# An antibody Fv against a Flavobacterium TonB C-terminal domain-containing protein

Target sequence: MKIIYTVLFCCVTLFVKAQETNQPTEIIESTYSLASLEEKPEFPGGISEFYKYIGQNFKAPKDKKFPGGRVIVSFVIEKDGSVTEVKILKDCGFGTAEEAKRVLLNCPKWKPATQKNVPVRCQFGLPIALAAN

Starting Fv, numbered sequentially along each chain (H: heavy, L: light; unprefixed residues are the target's): VH: QVQLVESGGGLVQPGRSLRLSCAASGFKIDIFVMHWVRQVPGKGLEWVSGILQIPNRKVYADFVKGRFTIARDNAKNSLFLQMNSLRAEDTALYYCAKDPDFSYHFQYGIDVWGQGTTVTVSS VL: AIQMTQSPSSLSASVGDRVTITCRTSQTIKNDLNWYQQKPGKAPKLLIYDSKNLQSGVPSRFSGSGYGTDFTLTISSLQPEDFATYFCQQEKELPYAFGQGTKVEIK

Predicted complex (target, then binder):
């Protein structure tokens, strides 16, 4: 058995931080937080256009029993600007988590973040506050 | 610097109308959840109304439904509260407020408040 | 609508005291509870969001806890600048609601 897997969230270059003795280490790409970036990702037309896209495409529940609530998601903007890894941090039911995921996975590509002029993966958070019907 | 500045308060008779304004600076109002919150002198806070980003929905507390209208004007970067059919119990200090920029720190709450504008409804 | 009840309505304490304020809700709000501080003549200031997370710039003597219907704000060592009224607020669903407030007075 010669492969050791290490899962690590960190800044990524072509060089890998190893944690083991005398064992090869698989390179794991880091995902940057928005606050740690030199050059932040940009949605086409700017951040206002992103929130407009969400507002225009998100279909709120029509069920009159929907009590409202928050859907809070995180996602990754990849090195190529595509959106992946949509995770639901808070769910208010009624299909809202699935709808948030649908809208995000279908959004236009972003201009990716860079760190030291190299495209990097960036984590982004999106809160959606929904009123009762 | 992020700021909210309310105006338009004053003394009015019951049954009359007032329009409150909230000028925002340091951020674009069009992408944030915005709120009106009032405080009766010497008493607690009451949430009055909000305008959501997704969809662009307006929400009202039951005690103001049908009388108050929230609106925003993105070109003026301003929030408004049209208050019709005013009653004595609407007498309060009215705050404009906003939710935080969640994308940076994954935080929630109502993080920026204006100084408030006073509405007095009295004969 | 979700009812919010704070306890006590007011308290007097000395500098250095541990102060505890509770907030109870009429139905579960999970951790969707925020705490605000309001000094006389000033707007409310966010202290704690989602039950336990300190807002940036808030001193570490403030802490929050709770889940479901019972929540607590604690000031571990009361300072003169902590003389204020404290409000809890549910963020589970709109319309939002605030507790009636707890006034903290310095002896």
């Amino acid at each position: 058995m010669k492969i050791i897997y290490t899962v690590l969230f960190c800044c990524v270059t072509l060089f890998v931080k190893a944690q083991e003795t005398n064992q090869p280490t698989e390179i794991i790409e880091s995902t940057y937080s928005l606050a740690s970036l030199e050059e932040k990702p940009e949605f086409p037309g700017g951040i206002s256009e992103f929130y407009k896209y969400i507002g225009q495409n998100f279909k709120a529940p029509k069920d009159k029993k929907f009590p409202g609530g928050r859907v809070i998601v995180s996602f990754v903007i990849e090195k190529d600007g595509s959106v992946t890894e949509v995770k639901i941090l808070k769910d208010c039911g009624f299909g809202t988590a699935e709808e948030a995921k649908r809208v995000l996975l279908n959004c236009p590509k972003w201009k990716p973040a860079t760190q030291k002029n190299v495209p990097v993966r960036c984590q982004f958070g999106l809160p959606i506050a929904l009123a009762a019907n | 610097q992020v700021q909210l500045v309310e105006s338009g308060g004053g003394l009015v008779q019951p049954g009359r109308s007032l329009r409150l304004s909230c000028a925002a600076s340091g951020f674009k109002i069009d992408i944030f959840v915005m709120h009106w919150v009032r405080q009766v002198p010497g008493k607690g806070l009451e949430w009055v109304s909000g305008i959501l980003q997704i969809p662009n929905r307006k929400v009202y507390a039951d005690f103001v439904k049908g009388r108050f209208t929230i609106a925003r004007d993105n070109a003026k970067n301003s929030l408004f509260l049209q208050m019709n059919s005013l009653r004595a119990e609407d007498t309060a200090l009215y705050y404009c407020a906003k939710d935080p920029d969640f994308s940076y720190h994954f935080q929630y709450g109502i993080d920026v408040w204006g100084q408030g504008t006073t509405v007095t409804v009295s004969s | 609508a979700i009812q919010m009840t704070q306890s006590p309505s007011s308290l007097s304490a000395s500098v250095g005291d541990r102060v505890t304020i509770t907030c109870r809700t009429s139905q579960t709000i999970k951790n969707d509870l925020n705490w605000y501080q309001q000094k006389p003549g000033k707007a409310p200031k966010l202290l704690i969001y989602d039950s336990k997370n300190l807002q940036s710039g808030v001193p570490s003597r403030f802490s929050g806890s709770g889940y479901g219907t019972d929540f607590t704000l604690t000031i571990s060592s009361l300072q003169p600048e902590d003389f204020a009224t404290y409000f809890c607020q549910q963020e589970k669903e709109l319309p939002y609601a605030f507790g009636q407030g707890t006034k903290v007075e310095i002896k």

All structures and binding effects described here are inferred by computation, not observed in experiments.

## The light chain at target Arg70 and Lys90

The first candidate is H:p.Val59Asn + L:p.Asp32Asn. In the parent, meaning the best design so far, H:Val59 rests against target Ala131, and L:Asp32 forms salt bridges with Arg70 and Lys90. Of the two designs, the parent is the better predicted binder. H:Asn59 still meets Ala131, while L:Asn32 hydrogen-bonds to Lys90 and no longer engages Arg70. Losing the charge is a plausible cause, although the pairing leaves it unproven.

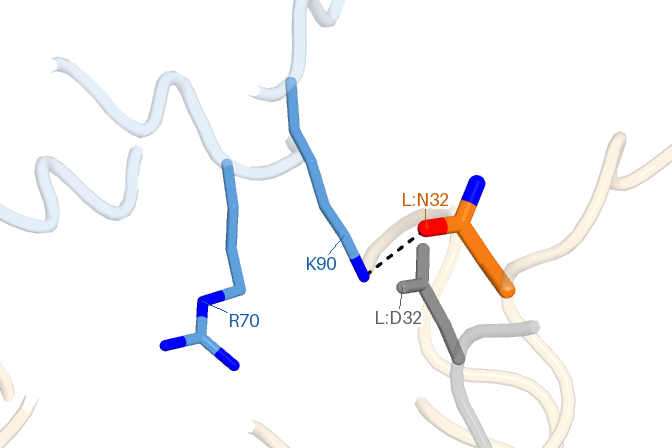
L:p.Asp32Asn beside target Arg70 and Lys90, with the old side chain in gray, the new one in orange and target residues in blue. Only one of the repeated predictions is pictured each time, with dashes for its possible hydrogen bonds; the text goes by what most predictions agree on, which may be fewer bonds.

L:p.Glu91Gln changes a CDR-L3 residue that lies against Arg70, holding it by a salt bridge and a backbone hydrogen bond. Compared with the parent, it is predicted to reduce affinity. Glutamine keeps the packing and the hydrogen bond but cannot form the salt bridge. Since the side chains are nearly identical in shape, charge is probably what matters.

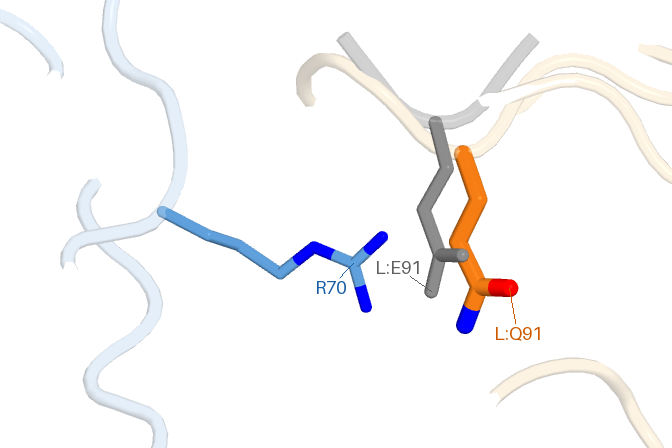
L:p.Glu91Gln with target Arg70.

H:p.Tyr108Ser + L:p.Asp50Gly replaces a tyrosine that only grazes Arg70 and an aspartate that pairs with Lys90. Versus the parent, this candidate binds worse in the model. H:Ser108 remains marginal, L:Gly50 makes no lasting contact, and L:Glu91 loses its backbone hydrogen bond to Arg70. Removing an acidic partner from Lys90 likely contributes.

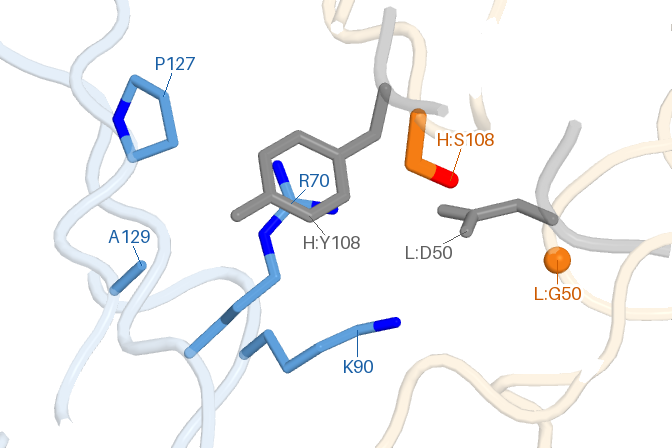
H:p.Tyr108Ser + L:p.Asp50Gly with target Arg70, Lys90, Pro127 and Ala129.

## The heavy-chain loops

H:p.Lys28His alters a CDR-H1 residue with no steady hold on the target. Its predicted binding falls far short of the parent's. The variant cannot be placed on the target with confidence, and the contacts do not explain why.

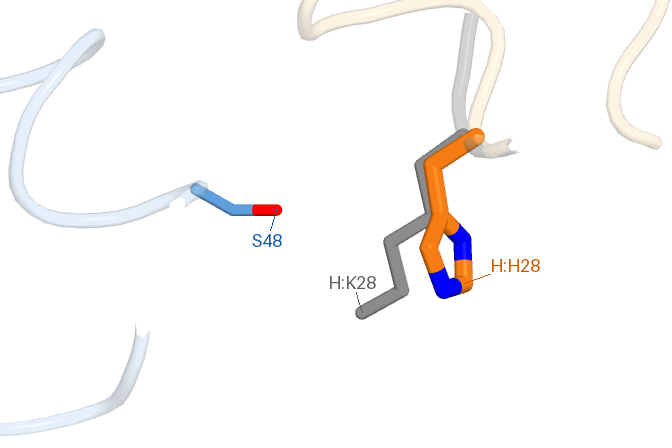
H:p.Lys28His near target Ser48, with the variant superimposed on the parent's pose.

H:p.Phe106Val shrinks a CDR-H3 side chain that spreads over Ser74, Leu89 and the strand from Gln123 to Gly125. Between parent and variant, the prediction favors the parent. Valine reaches only Ile72 and Leu89. Arg70 gains a salt bridge to H:Asp99 and a hydrogen bond to L:Tyr96, but loses its packing and backbone hydrogen bond with L:Glu91. A short, branched side chain seems to cover this surface too sparsely.

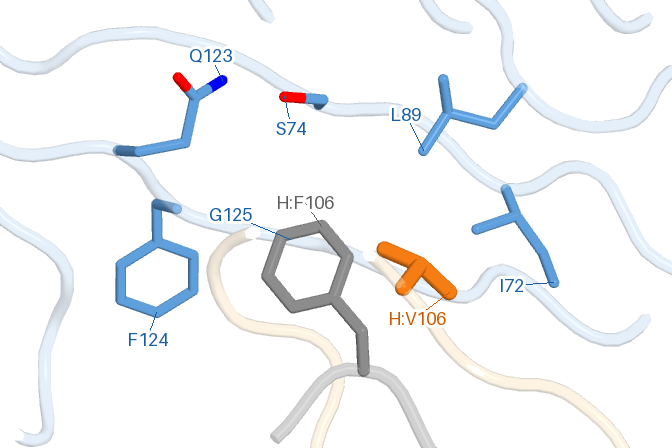
H:p.Phe106Val with target Ile72, Ser74, Leu89 and Gln123 to Gly125.

H:p.Phe102Ala + H:p.Ser103Gly trims adjacent CDR-H3 residues. The phenylalanine lies on Ile72, Gly125 and Pro127, and the serine on Phe124. Relative to the parent, the pair is expected to weaken binding sharply. No reliable pose emerges. Glycine may make the loop too flexible, but the two effects cannot be separated here.

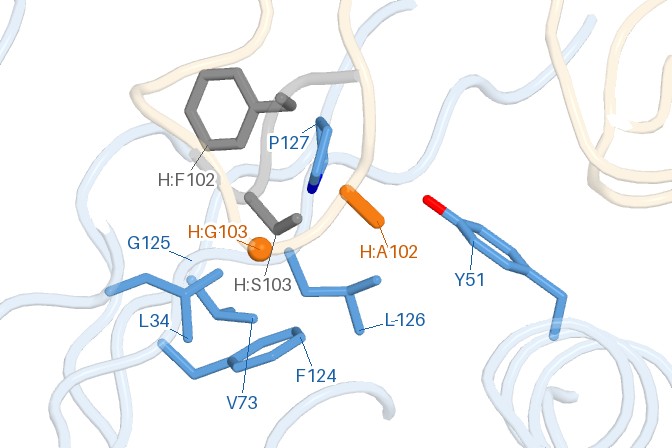
H:p.Phe102Ala + H:p.Ser103Gly with nearby target residues, including Phe124 to Pro127.

H:p.Ser103Gly + L:p.Tyr96Val again removes the serine that meets Phe124, now alongside a tyrosine that has no persistent target contact. Versus the parent, predicted binding is much worse. The placement is again uncertain. The shared glycine is the natural suspect, although it is never tested alone and L:Tyr96 may support the neighboring loops.

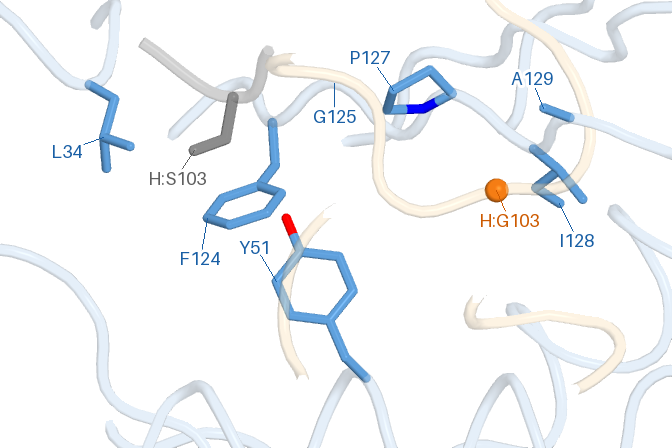
H:p.Ser103Gly near target Phe124 and Gly125, with the variant overlaid on the parent's pose.

H:p.Pro55Leu + H:p.Asp101Tyr changes a CDR-H2 proline that brushes target Gly55 and an aspartate with no stable target contact. The candidate's computed binding roughly parallels the parent's, and the parent is kept. H:Leu55 settles against Gly55, while H:Tyr101 finds no partner. H:Gln53 gains a hydrogen bond to Tyr51 and H:Arg57 reaches Ala131, but H:Phe106 leaves Ser74, Gln123 and Phe124. These gains and losses may cancel.

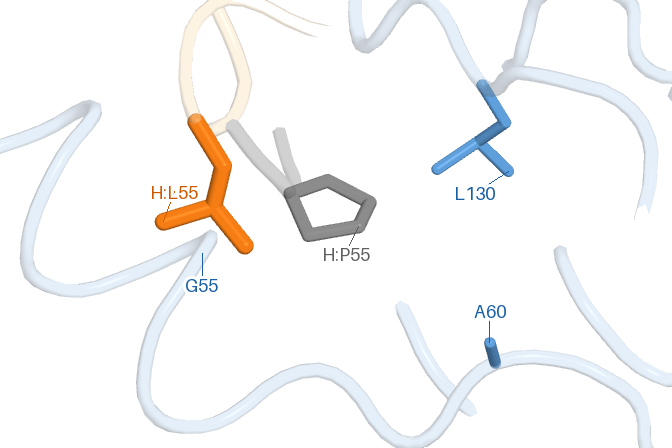
H:p.Pro55Leu with target Gly55, Ala60 and Leu130.

## Around target Arg70, Ile72 and Lys90

L:p.Asp32Tyr puts an aromatic ring in place of the aspartate that bridges Arg70 and Lys90. Of the two designs, the parent is by far the better predicted binder. The variant yields no trustworthy pose. Like asparagine earlier, tyrosine removes the negative charge, and its bulk may also crowd the basic side chains.

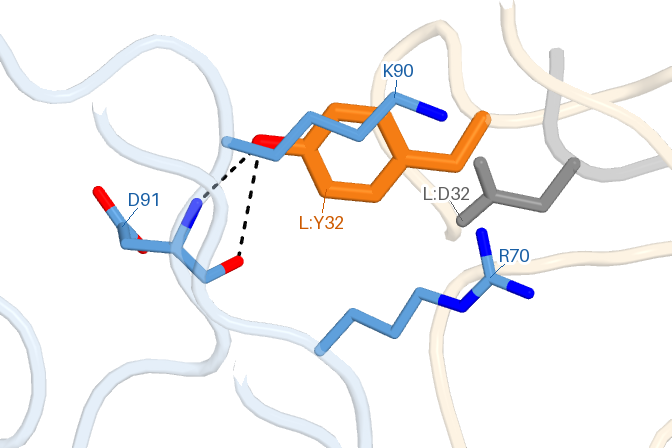
L:p.Asp32Tyr with target Arg70, Lys90 and Asp91.

H:p.Phe102Leu + H:p.Tyr108Leu replaces the ring lying on Ile72, Gly125 and Pro127 and the ring at the fringe of Arg70. Compared with the parent, it is predicted to lower affinity. H:Leu102 keeps only Pro127, while H:Leu108 reaches Ile72 and Lys90. Arg70 picks up H:Asp99 and L:Tyr96 but loses the backbone hydrogen bond from L:Glu91, and H:Phe106 leaves Phe124. With so much rearranged, neither substitution can be singled out.

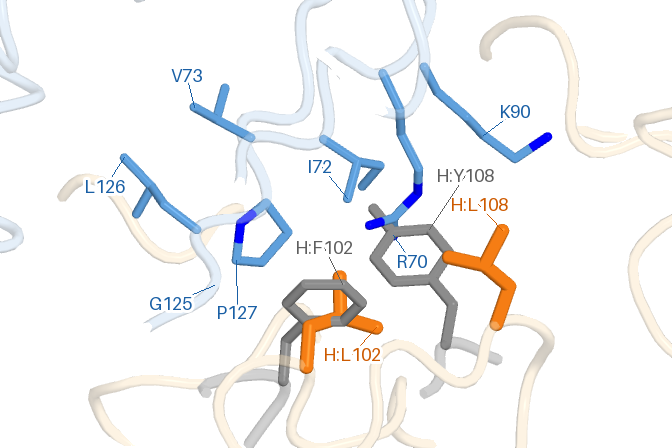
H:p.Phe102Leu + H:p.Tyr108Leu with target residues including Arg70, Ile72, Lys90 and Pro127.

H:p.Tyr108Glu changes only the tyrosine that skims Arg70. Versus the parent, this candidate is predicted to bind far better, and it becomes the new parent. Glutamate forms salt bridges with Arg70 and Lys90 and also lies against Ile72. Leucine reached Ile72 and Lys90 too, but had no charge to offer. The likely advantage is a carboxylate on a side chain long enough to reach the basic pair.

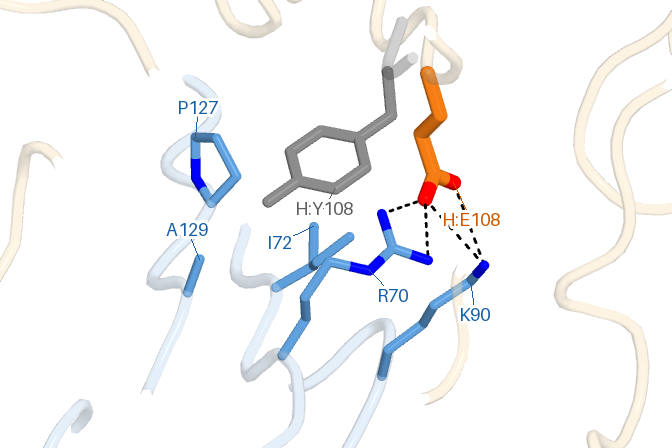
H:p.Tyr108Glu with target Arg70, Ile72, Lys90, Pro127 and Ala129.

## CDR-H3 and its neighboring loops

H:p.Phe106Arg + L:p.Asn31Asp is built on the parent carrying H:Glu108. The phenylalanine covers Ser74, Leu89 and Gln123 to Gly125, whereas the asparagine hardly reaches Lys90. The variant's modelled binding greatly underperforms the parent's. The pose shifts, leaving H:Arg106 only glancing at Leu89 and Gln123, and L:Asp31 still marginal at Lys90. H:Ser103 gains a hydrogen bond to the Gly125 backbone, and H:Phe102 loses Leu126. A positive charge probably suits this largely nonpolar patch near Lys90 poorly.

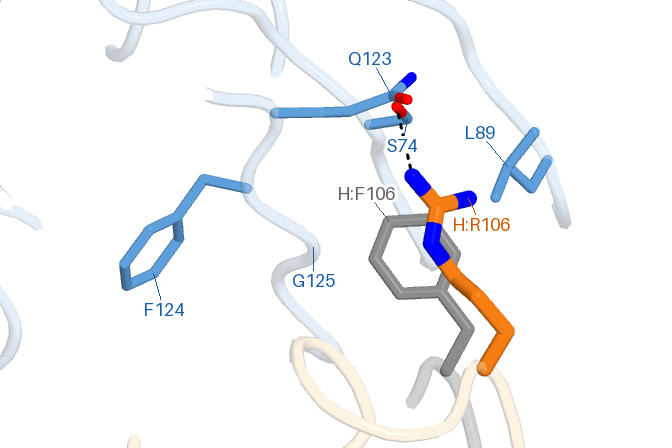
H:p.Phe106Arg with target Ser74, Leu89 and Gln123 to Gly125.

H:p.Leu52Phe + H:p.Tyr104Phe alters a leucine resting on Ala129 and Leu130 and a tyrosine resting on Leu34, Ala35 and Lys40. Of parent and variant, the parent is expected to bind much better. H:Phe52 retains only Ala129, and H:Phe104 scarcely meets Leu34. H:Asp99 and L:Glu93 gain contacts, but the binder loses others at Ser48, Leu89 and Gln123. The added bulk at H:52, the missing hydroxyl at H:104, or both may be responsible.

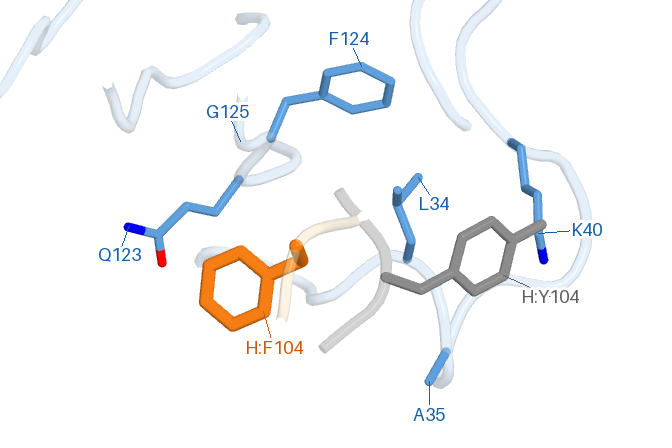
H:p.Tyr104Phe with target Leu34, Ala35, Lys40 and Gln123 to Gly125.

H:p.Pro55Arg + H:p.Phe102Ala replaces a proline now just skirting Ala129 and Leu130, and a phenylalanine touching Ile72, Leu89 and Gly125 to Pro127. Compared with the parent, the pair is predicted to enhance affinity, and both substitutions are carried forward. H:Arg55 lies against Gly55 and hydrogen-bonds to the backbones of Gly55 and Phe58, as an arginine can at the end of a helix.

H:Ala102 keeps only Pro127, yet H:Ser103 now makes a backbone-to-backbone hydrogen bond with Gly125. H:Phe106 shifts from Ser74 and Gln123 toward Ile72, H:Glu108 packs against Lys90, and H:Ile54 leaves Ile128. The new hydrogen bonds may outweigh the lost packing, though neither substitution is isolated. Alanine at H:102 is evidently acceptable in this setting, which adds to the suspicion of H:Gly103 earlier.

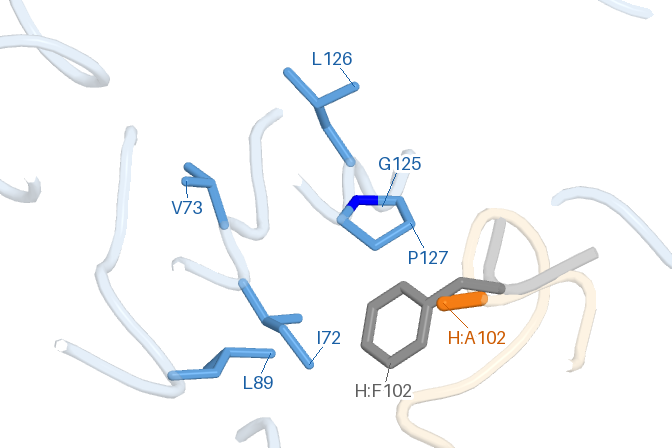
H:p.Phe102Ala with target Ile72, Val73, Leu89 and Gly125 to Pro127.

H:p.Ile31Arg + H:p.Phe106Met changes an isoleucine that sits on the helix residues Ile47 and Tyr51, and the phenylalanine now on Ile72, Leu89 and Lys90. Versus the new parent, it binds worse in the prediction. H:Arg31 keeps only Ile47, and H:Met106 lies on Ser74, Leu89 and Gly125. H:Gln53 trades a hydrogen bond to the Pro127 backbone for one to Tyr51, and L:Glu91 gains a salt bridge with Arg70. Flexible side chains may fit these nonpolar surfaces less well.

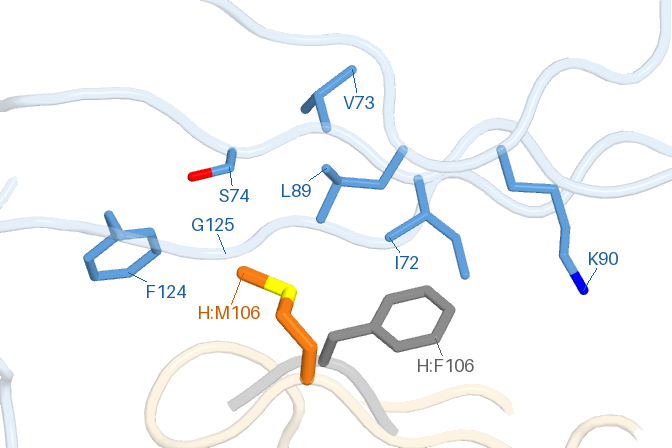
H:p.Phe106Met with target residues including Ile72, Ser74, Leu89, Lys90 and Gly125.

H:p.Ile31Thr + H:p.Phe106Tyr revisits the same isoleucine on Ile47 and Tyr51 and the same ring on Ile72, Leu89 and Lys90. This variant's predicted binding outperforms the parent's, so it takes over as parent. H:Thr31 touches Ile47, H:Tyr106 covers Ile72 and Leu89, and H:Gln53 again switches from Pro127 to Tyr51. That switch also occurs in the previous candidate, so it cannot alone explain the gain. Keeping a ring at H:106 and a compact residue at H:31 may help, but the contacts do not settle it.

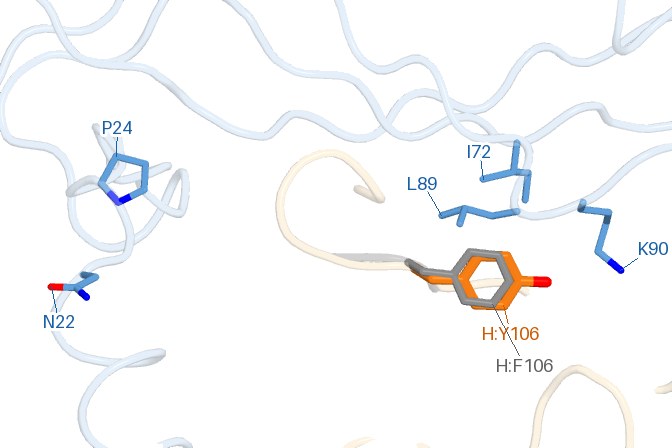
H:p.Phe106Tyr with target Asn22, Pro24, Ile72, Leu89 and Lys90.

H:p.Leu52Val shortens the CDR-H2 residue that lies along Ala129, Leu130 and Ala131. Of the two designs, the parent is predicted to be the much better binder. Valine loses this stretch entirely and only brushes Glu98, elsewhere on the target. Together with the earlier phenylalanine candidate, this suggests that the site needs leucine's particular length and shape.

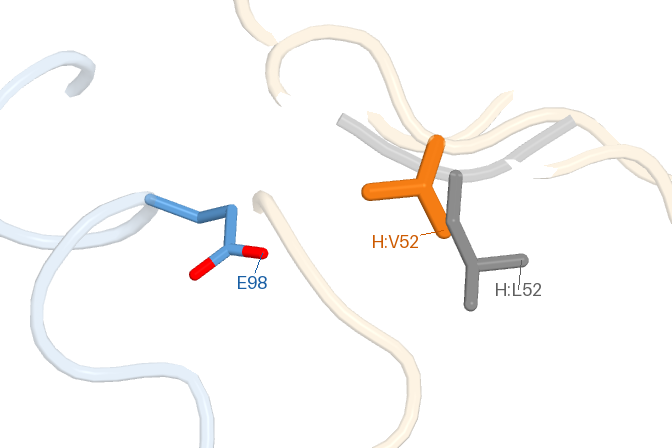
H:p.Leu52Val near target Glu98, with the parent superimposed on the variant's pose.

## The interface as a whole

The best design carries H:p.Ile31Thr + H:p.Pro55Arg + H:p.Phe102Ala + H:p.Phe106Tyr + H:p.Tyr108Glu, with the light chain unchanged. It is predicted to bind far better than the starting Fv, and its interface is modelled with confidence.

Final sequence: VH: QVQLVESGGGLVQPGRSLRLSCAASGFKIDTFVMHWVRQVPGKGLEWVSGILQIRNRKVYADFVKGRFTIARDNAKNSLFLQMNSLRAEDTALYYCAKDPDASYHYQEGIDVWGQGTTVTVSS VL: AIQMTQSPSSLSASVGDRVTITCRTSQTIKNDLNWYQQKPGKAPKLLIYDSKNLQSGVPSRFSGSGYGTDFTLTISSLQPEDFATYFCQQEKELPYAFGQGTKVEIK

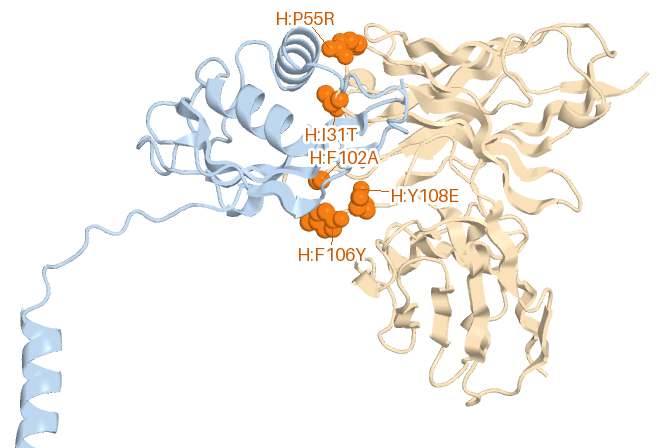
The final complex, with the target in pale blue, the binder in pale orange and side chains that differ from the start as orange spheres.

The predictions most clearly favor acidic side chains around target Arg70 and Lys90. H:Glu108 and L:Asp32 pair with both, L:Asp50 pairs with Lys90, and L:Glu91 lies against Arg70. Every candidate that removes one of these charges fares worse.

Along the target's strands, the models favor an aromatic ring at H:106 over Ile72 and Leu89, leucine at H:52 along Ala129 to Ala131, and serine at H:103 against Phe124 and Gly125. Alanine can suffice at H:102, beside Pro127. At the helices, the preferred design places H:Tyr104 on Leu34 and Ala35, H:Thr31 on Ile47, H:Gln53 and H:Ile54 on Tyr51, and H:Arg55 within hydrogen-bonding reach of the backbone at Gly55 and Phe58.

The predictions argue against neutralizing the acidic cluster, resizing H:Leu52, removing the ring at H:106 or putting histidine at H:28, even though that position makes no steady contact. Glycine at H:103 and phenylalanine at H:104 also look unfavorable, although both are tested only alongside other substitutions.